# Designing a nanobody against a bacterial copper-binding protein

The target is a copper-binding protein from Pseudomonadota, possibly a single domain of it.

Target sequence: MKTHFAIAAVATLALSGLAYAKGDLTLKPTELEELTVGLGDSGFGVSQQKYELETGKSYTLTIKSTGKKECAWQSPGLFQNIFLRKVEAGGMEIKAVHLTELEFEEEGEAEMFFVPIKPGNYAWYCKGMEERGMKGEFIVK

Starting nanobody, numbered sequentially along the chain: QVQLQESGGGLVQAGGSLRLSCAVSGIISNIKGVYWYRQAPGKQRELVAIIFKSGSAFYADSAKGRFTISRDNTKNTVYLQMDNLKPEDTAVYYCNAFYNHQNYWGQGTQVTVSS

The two are predicted to dock like this:
Amino acid sequence: MKTHFAIAAVATLALSGLAYAKGDLTLKPTELEELTVGLGDSGFGVSQQKYELETGKSYTLTIKSTGKKECAWQSPGLFQNIFLRKVEAGGMEIKAVHLTELEFEEEGEAEMFFVPIKPGNYAWYCKGMEERGMKGEFIVK
Amino acid sequence: QVQLQESGGGLVQAGGSLRLSCAVSGIISNIKGVYWYRQAPGKQRELVAIIFKSGSAFYADSAKGRFTISRDNTKNTVYLQMDNLKPEDTAVYYCNAFYNHQNYWGQGTQVTVSS
């Protein structure tokens, strides 16, 4: 009488502790101090040079230009390392996959809504005006 | 939704002082920055001073050392203290704020500095 019953089905139920998602990280943004460019008699002044940010926190930044100098506002490192929720300008909500530039040819303003996703030090500048002092940085930790 | 009202303008002799007020309807603590501009007849509007939400300030070169901007969140008011006034300070003074996608302007207050 041959009895071949060796079925050891060890069902390892991975009781993963239920990992709760943090939800929508874009909610309740922290309002950063407004960045004004084009200040001073020369128009190369800026109101703020450094922002200290945290990954996973939601922020809004308003960038306002006096129009005294044209400002092609760029921050390629920041733009590549955030989730961009939207830009608000001129009564519009602009939803884009990626941002490369906010160009202020005259007096105007734009508000960015974003979440940093990678630590780093990311420069911002008015393109071509860096040596004039129209620049700064985001310090993301 | 946001309304701005300037007051405190008037006629003053050179070397005198005035304090302008910008009363803000609603909660001023939600406003990122309040700007003072001025416009003399036949000239373009020019920036005079900014006060940011943090309380830090910026001054145009023509105002630096003579003007002081401040805010009182309990009174929803921004002040521009103008000392050692000169005839070239004669202008209509406007306050401005950016909130909820829009710029808001007051109606202006006249400042006249006689020699």

All structures and binding changes here are computed rather than measured, and reflect how a prediction model judges each variant's interface.

## CDR2 and CDR3 side chains

The first mutant, p.Lys53Ser in CDR2, is far less likely to bind than the starting design, by the model. The binder's Lys53 forms a salt bridge with the target's Glu31, and with serine there the model cannot place the nanobody reliably. Serine is short and uncharged, so the lost charge pair is a plausible cause. The starting sequence remains the working design.

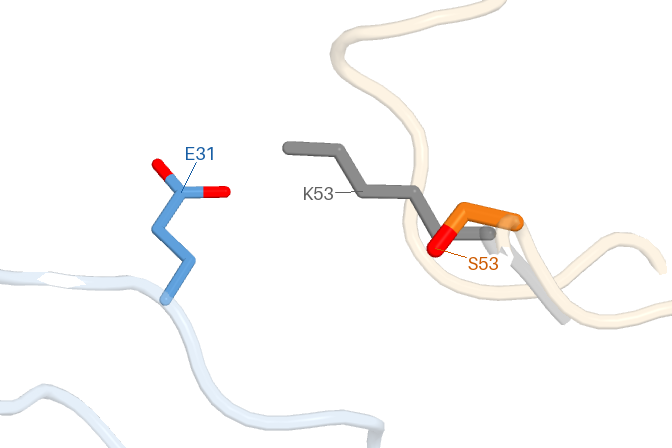
Close-up of p.Lys53Ser near Glu31, with the old side chain in gray, the new one in orange and target residues in blue. Each close-up shows one of several predicted models, with close polar atoms joined by dashes; the text goes by what most predictions agree on, which may be fewer bonds.

The pair p.Asn96Val and p.Phe98Met is predicted to be neutral and is not kept. The binder's Asn96 only grazes the target's Lys64, and valine makes no lasting contact. In CDR3, Phe98 rests against the target's Thr62 and Glu109, while methionine holds only Glu109. Nearby, the binder's Asn103 loses its hydrogen bond to Glu109 and His101 gains one, so the changes may offset each other.

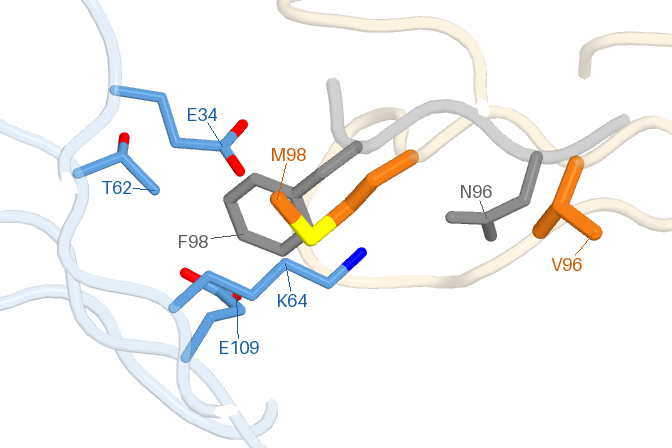
The p.Asn96Val and p.Phe98Met sites with target residues Glu34, Thr62, Lys64 and Glu109.

Combining p.Phe52Asp with p.Phe98Met is computed to be strongly unfavorable. The binder's Phe52 lies against the target's Glu33, Glu34 and Ser47, and the mutant has no dependable docked structure. Since Met98 is tolerated in the previous pair, suspicion falls on Asp52, which replaces a broad ring with a negative charge beside glutamates.

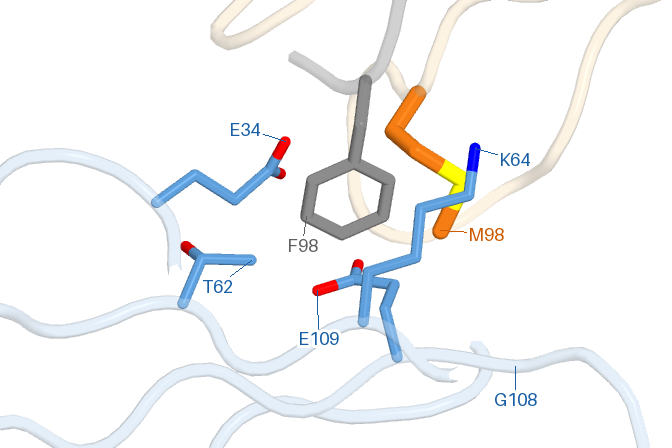
The p.Phe98Met site with target residues Thr62, Lys64 and Glu109.

## Polar contacts along the target's strands

With p.Lys32Arg in CDR1, the nanobody comes out far behind in the prediction. Its Lys32 leans on the target's Glu31 and Thr62, hydrogen-bonds to Thr62 and forms a salt bridge with Glu111. Arginine keeps the charge, yet the model finds no convincing placement. Its larger, flat tip may fit poorly where lysine's compact amine sits.

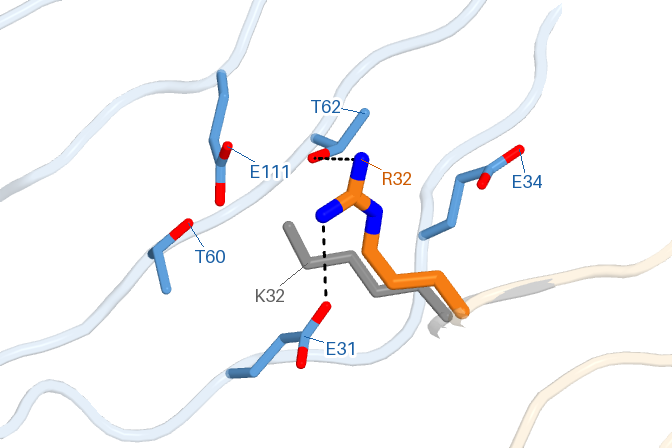
Close-up of p.Lys32Arg among the target's Glu31, Thr60, Thr62 and Glu111.

For p.Asn103Asp in CDR3, the predicted effect is strongly negative. The binder's Asn103 hydrogen-bonds to the target's Lys64 and Glu109, whereas the mutant's position on the target is uncertain. Aspartate might suit the lysine, but it lacks asparagine's donor group and would probably repel the glutamate.

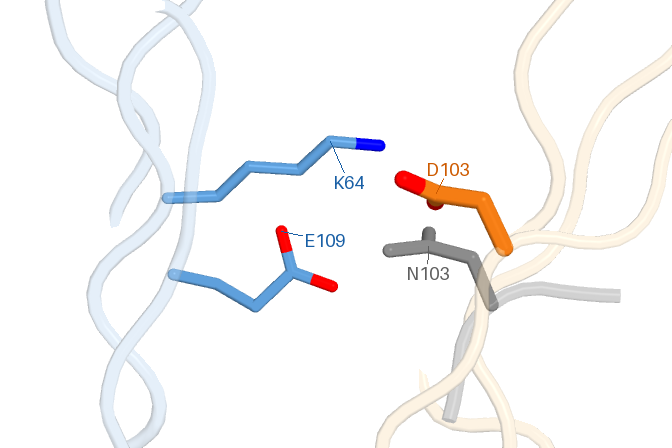
The p.Asn103Asp site beside the target's Lys64 and Glu109.

## The CDR2 face and its neighbors

The mutation p.Phe52Tyr is predicted to be highly beneficial, and this mutant becomes the working design. Tyrosine preserves the ring's contacts with the target's Glu33, Glu34 and Ser47 and adds a hydrogen bond to Thr36. The side chains differ only by a hydroxyl, so the gain probably comes from adding a polar anchor without giving up the existing fit.

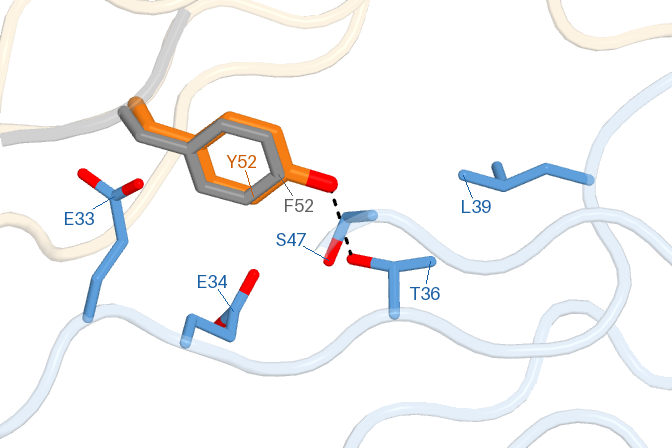
Close-up of p.Phe52Tyr with the target's Glu33, Glu34, Thr36 and Ser47.

Next come p.Ser54Ile and p.Asn103Val, which together leave the nanobody much less likely to bind, by the model. The binder's Ser54 hydrogen-bonds to the target's Glu33, while isoleucine merely rests against it. Valine at 103 gives up the bond to the target's Glu109. The binder's Ser56 and His101 pick up bonds to these glutamates, apparently without compensating. Both mutations remove polar groups facing acids, and their effects cannot be separated.

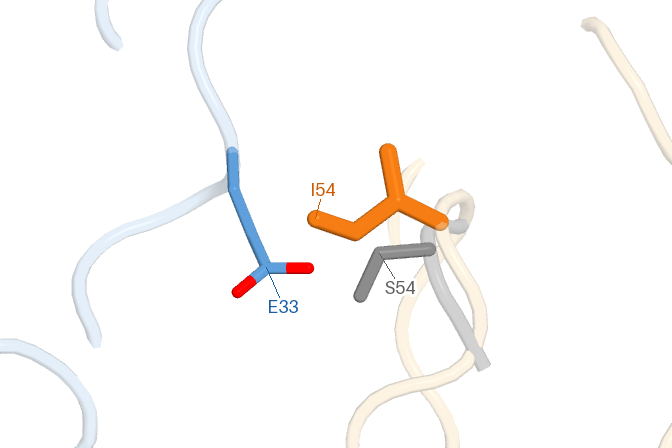
The p.Ser54Ile site next to the target's Glu33.

The predicted effect of p.Phe58Thr is negligible, so Phe58 stays. Its ring covers the target's Leu39, whereas the smaller threonine only brushes Leu39 and Ser47. Elsewhere, the binder's Ile50 gains contact with the target's Thr36, and its framework Arg45 loses a salt bridge to Glu107. The ring at 58 appears dispensable.

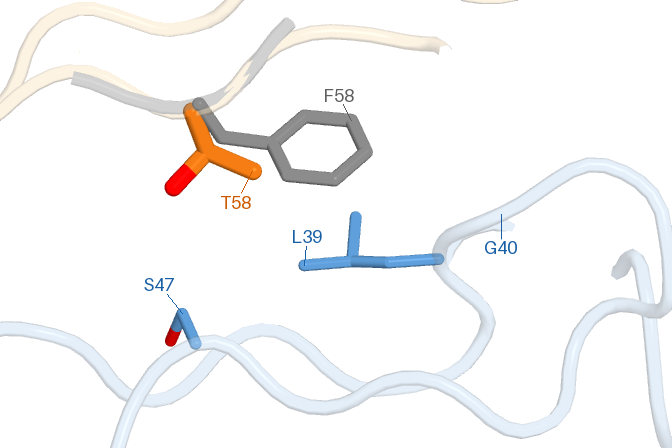
Close-up of p.Phe58Thr near the target's Leu39, Gly40 and Ser47.

The p.Tyr52Val mutant comes out well behind the working design in the prediction, with no reliable binding arrangement. Valine cannot supply tyrosine's hydrogen bond to the target's Thr36 and is probably too short to span Glu33, Glu34 and Ser47. Hydrophobic character alone does not seem sufficient here.

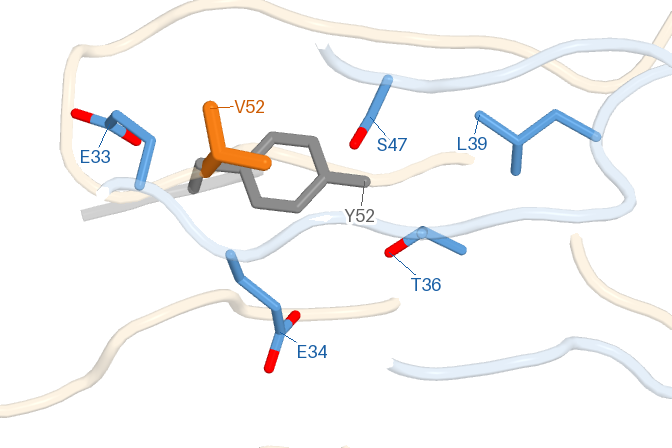
The p.Tyr52Val site with the target's Glu33, Glu34, Thr36 and Ser47.

## Around the target's Glu33, Glu34 and Lys64

Together, p.Tyr35Met and p.Asn96Gln are predicted to be severely deleterious. In CDR1, the binder's Tyr35 hydrogen-bonds to the target's Glu34 and Thr36 and nestles against Glu34 and Lys64. Its Asn96, in the current working design, hydrogen-bonds to Lys64. The mutant yields no trustworthy complex. Methionine lacks the ring and hydroxyl, and glutamine moves the amide farther out, so either could be responsible.

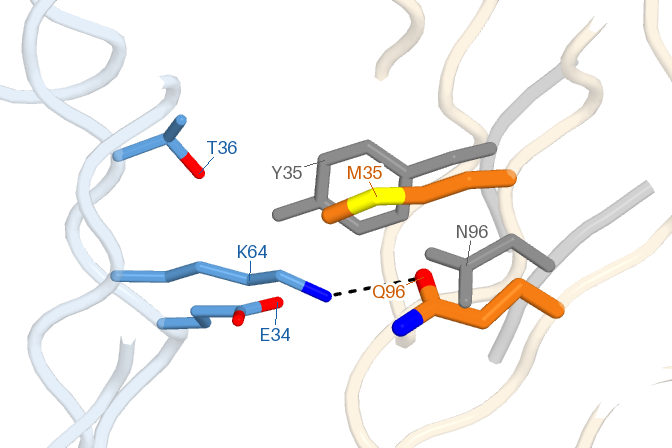
The p.Tyr35Met and p.Asn96Gln sites with the target's Glu34, Thr36 and Lys64.

Pairing p.Asn30Asp with p.Tyr52Arg is computed to be very unfavorable. Binder position 30 makes no persistent target contact with either side chain. Arg52 forms a salt bridge with the target's Glu33 and a hydrogen bond to Gln48, but abandons tyrosine's contacts with Glu34, Thr36 and Ser47. The binder's Glu46 also ends up near the target's like-charged Asp41. The new salt bridge may be a poor trade for the ring, though an indirect effect of Asp30 is possible.

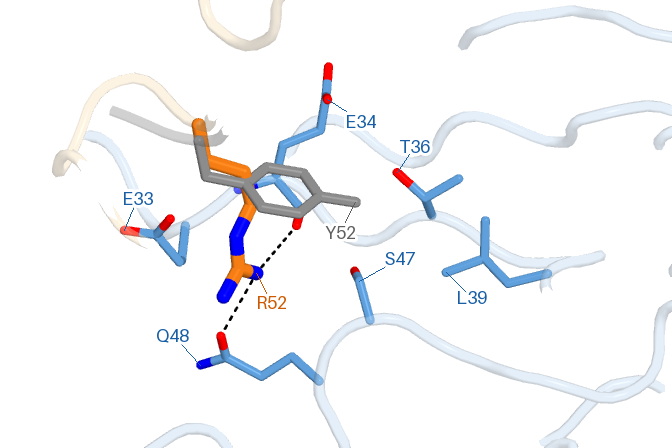
Close-up of p.Tyr52Arg with the target's Glu33, Glu34, Thr36, Ser47 and Gln48.

A mutant carrying p.Tyr52Lys and p.Phe98Arg falls far behind in the prediction. Positive charges might seem suited to this acidic surface, but the model cannot settle on a complex. The binder loses both the ring beside the target's Glu33 and Glu34 and the ring over Thr62 and Glu109. Flexible charged chains may replace those flat surfaces poorly, although neither mutation is tested alone.

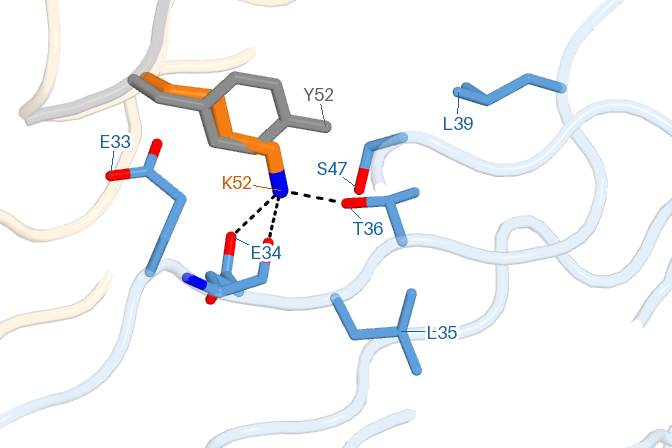
The p.Tyr52Lys site with the target's Glu33, Glu34, Thr36 and Ser47.

## CDR3 and the target's glycine loop

For p.His101Ala with p.Asn103Thr, the predicted effect is strongly positive, and both join Tyr52 in the working design. The binder's His101 touches and hydrogen-bonds to the target's Glu88. Alanine loses that bond but sits against Glu88 and Gly91, and its backbone hydrogen-bonds to the backbone of Gly90 and Gly91. The smaller side chain may let the loops approach more closely.

The binder's Thr103 keeps the hydrogen bond to the target's Glu109 and adds close contact with it. Elsewhere, the binder's Lys32 gains a hydrogen bond to Thr60, Tyr37 gains one to Lys64, and Tyr35 settles against Thr36. The credit belongs to the pair, since neither mutation is isolated.

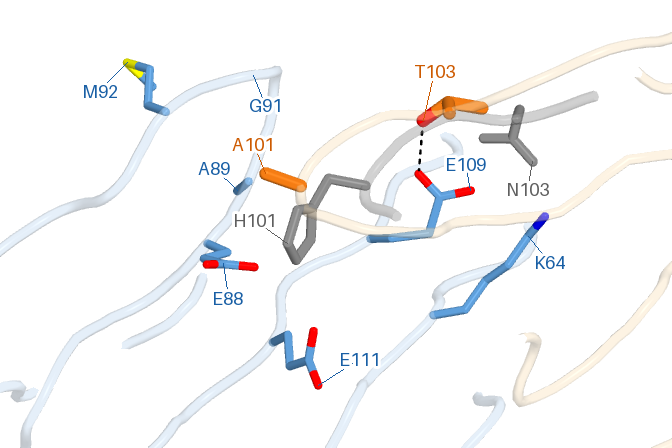
The p.His101Ala and p.Asn103Thr sites with the target's Glu88, Gly91 and Glu109.

## The surface around the target's Thr36

Introducing p.Tyr52Arg and p.Ser56Arg is predicted to be markedly deleterious. This time the binder's Arg52 forms salt bridges with the target's Glu33 and Glu34 and hydrogen-bonds to Thr36, Ser47 and the Glu34 backbone. Arg56 also pairs with Glu33, which serine only skims. These contacts look attractive and do not readily explain the result. One clue lies farther away, where the binder's Tyr37 loses its bonds to Lys64 and Glu107, and Tyr35 loses its snug fit against Thr36.

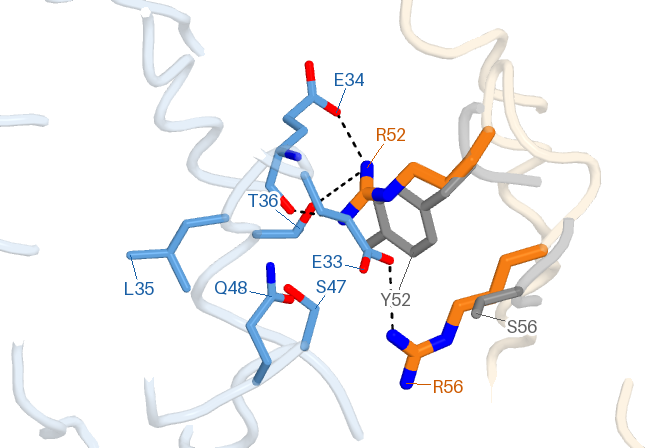
The p.Tyr52Arg and p.Ser56Arg sites with the target's Glu33, Glu34, Thr36 and Ser47.

With p.Tyr35Gly, the nanobody is far less likely to bind, by the model. Glycine retains none of tyrosine's contacts with the target's Glu34, Thr36 and Lys64. The binder's Lys32 also loses its hydrogen bonds to Thr60 and Thr62, and Thr103 sits less closely against Glu109. Tyr35 therefore seems to support the wider interface as well as its own patch.

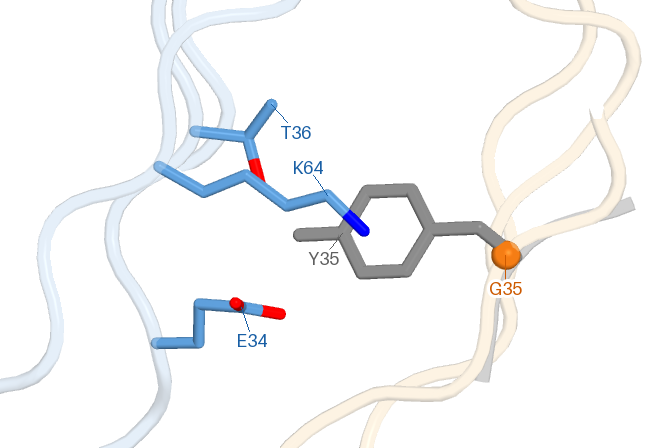
Close-up of p.Tyr35Gly with the target's Glu34, Thr36 and Lys64.

## What this target wants

The best design carries p.Phe52Tyr, p.His101Ala and p.Asn103Thr. It comes out far ahead of the start in the prediction, with a confidently modelled interface.

Final sequence: QVQLQESGGGLVQAGGSLRLSCAVSGIISNIKGVYWYRQAPGKQRELVAIIYKSGSAFYADSAKGRFTISRDNTKNTVYLQMDNLKPEDTAVYYCNAFYNAQTYWGQGTQVTVSS

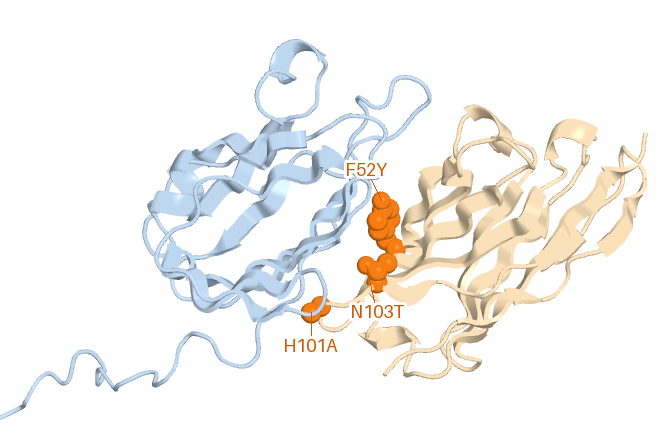
The final complex, with the target in pale blue, the binder in pale orange and side chains that differ from the start as orange spheres.

The predictions favor tyrosines at binder positions 35 and 52, each combining a ring against the target's Glu34 with a hydrogen bond to Thr36. They favor lysines at 32 and 53, paired with the target's Glu111 and Glu31 respectively. In CDR3, they favor a small Ala101 beside the target's Gly90 and Gly91 together with an uncharged, hydrogen-bonding Thr103 at Glu109. Binder position 58 looks more forgiving, as does the combination of Val96 and Met98.

The predictions disfavor aspartate facing the target's glutamates, removing the polar groups at binder positions 54 and 103 together, and giving up either key tyrosine ring. They also caution against adding positive charge simply because the surface is acidic: every mutant that introduces arginine or lysine is computed to be much worse, even when new salt bridges form.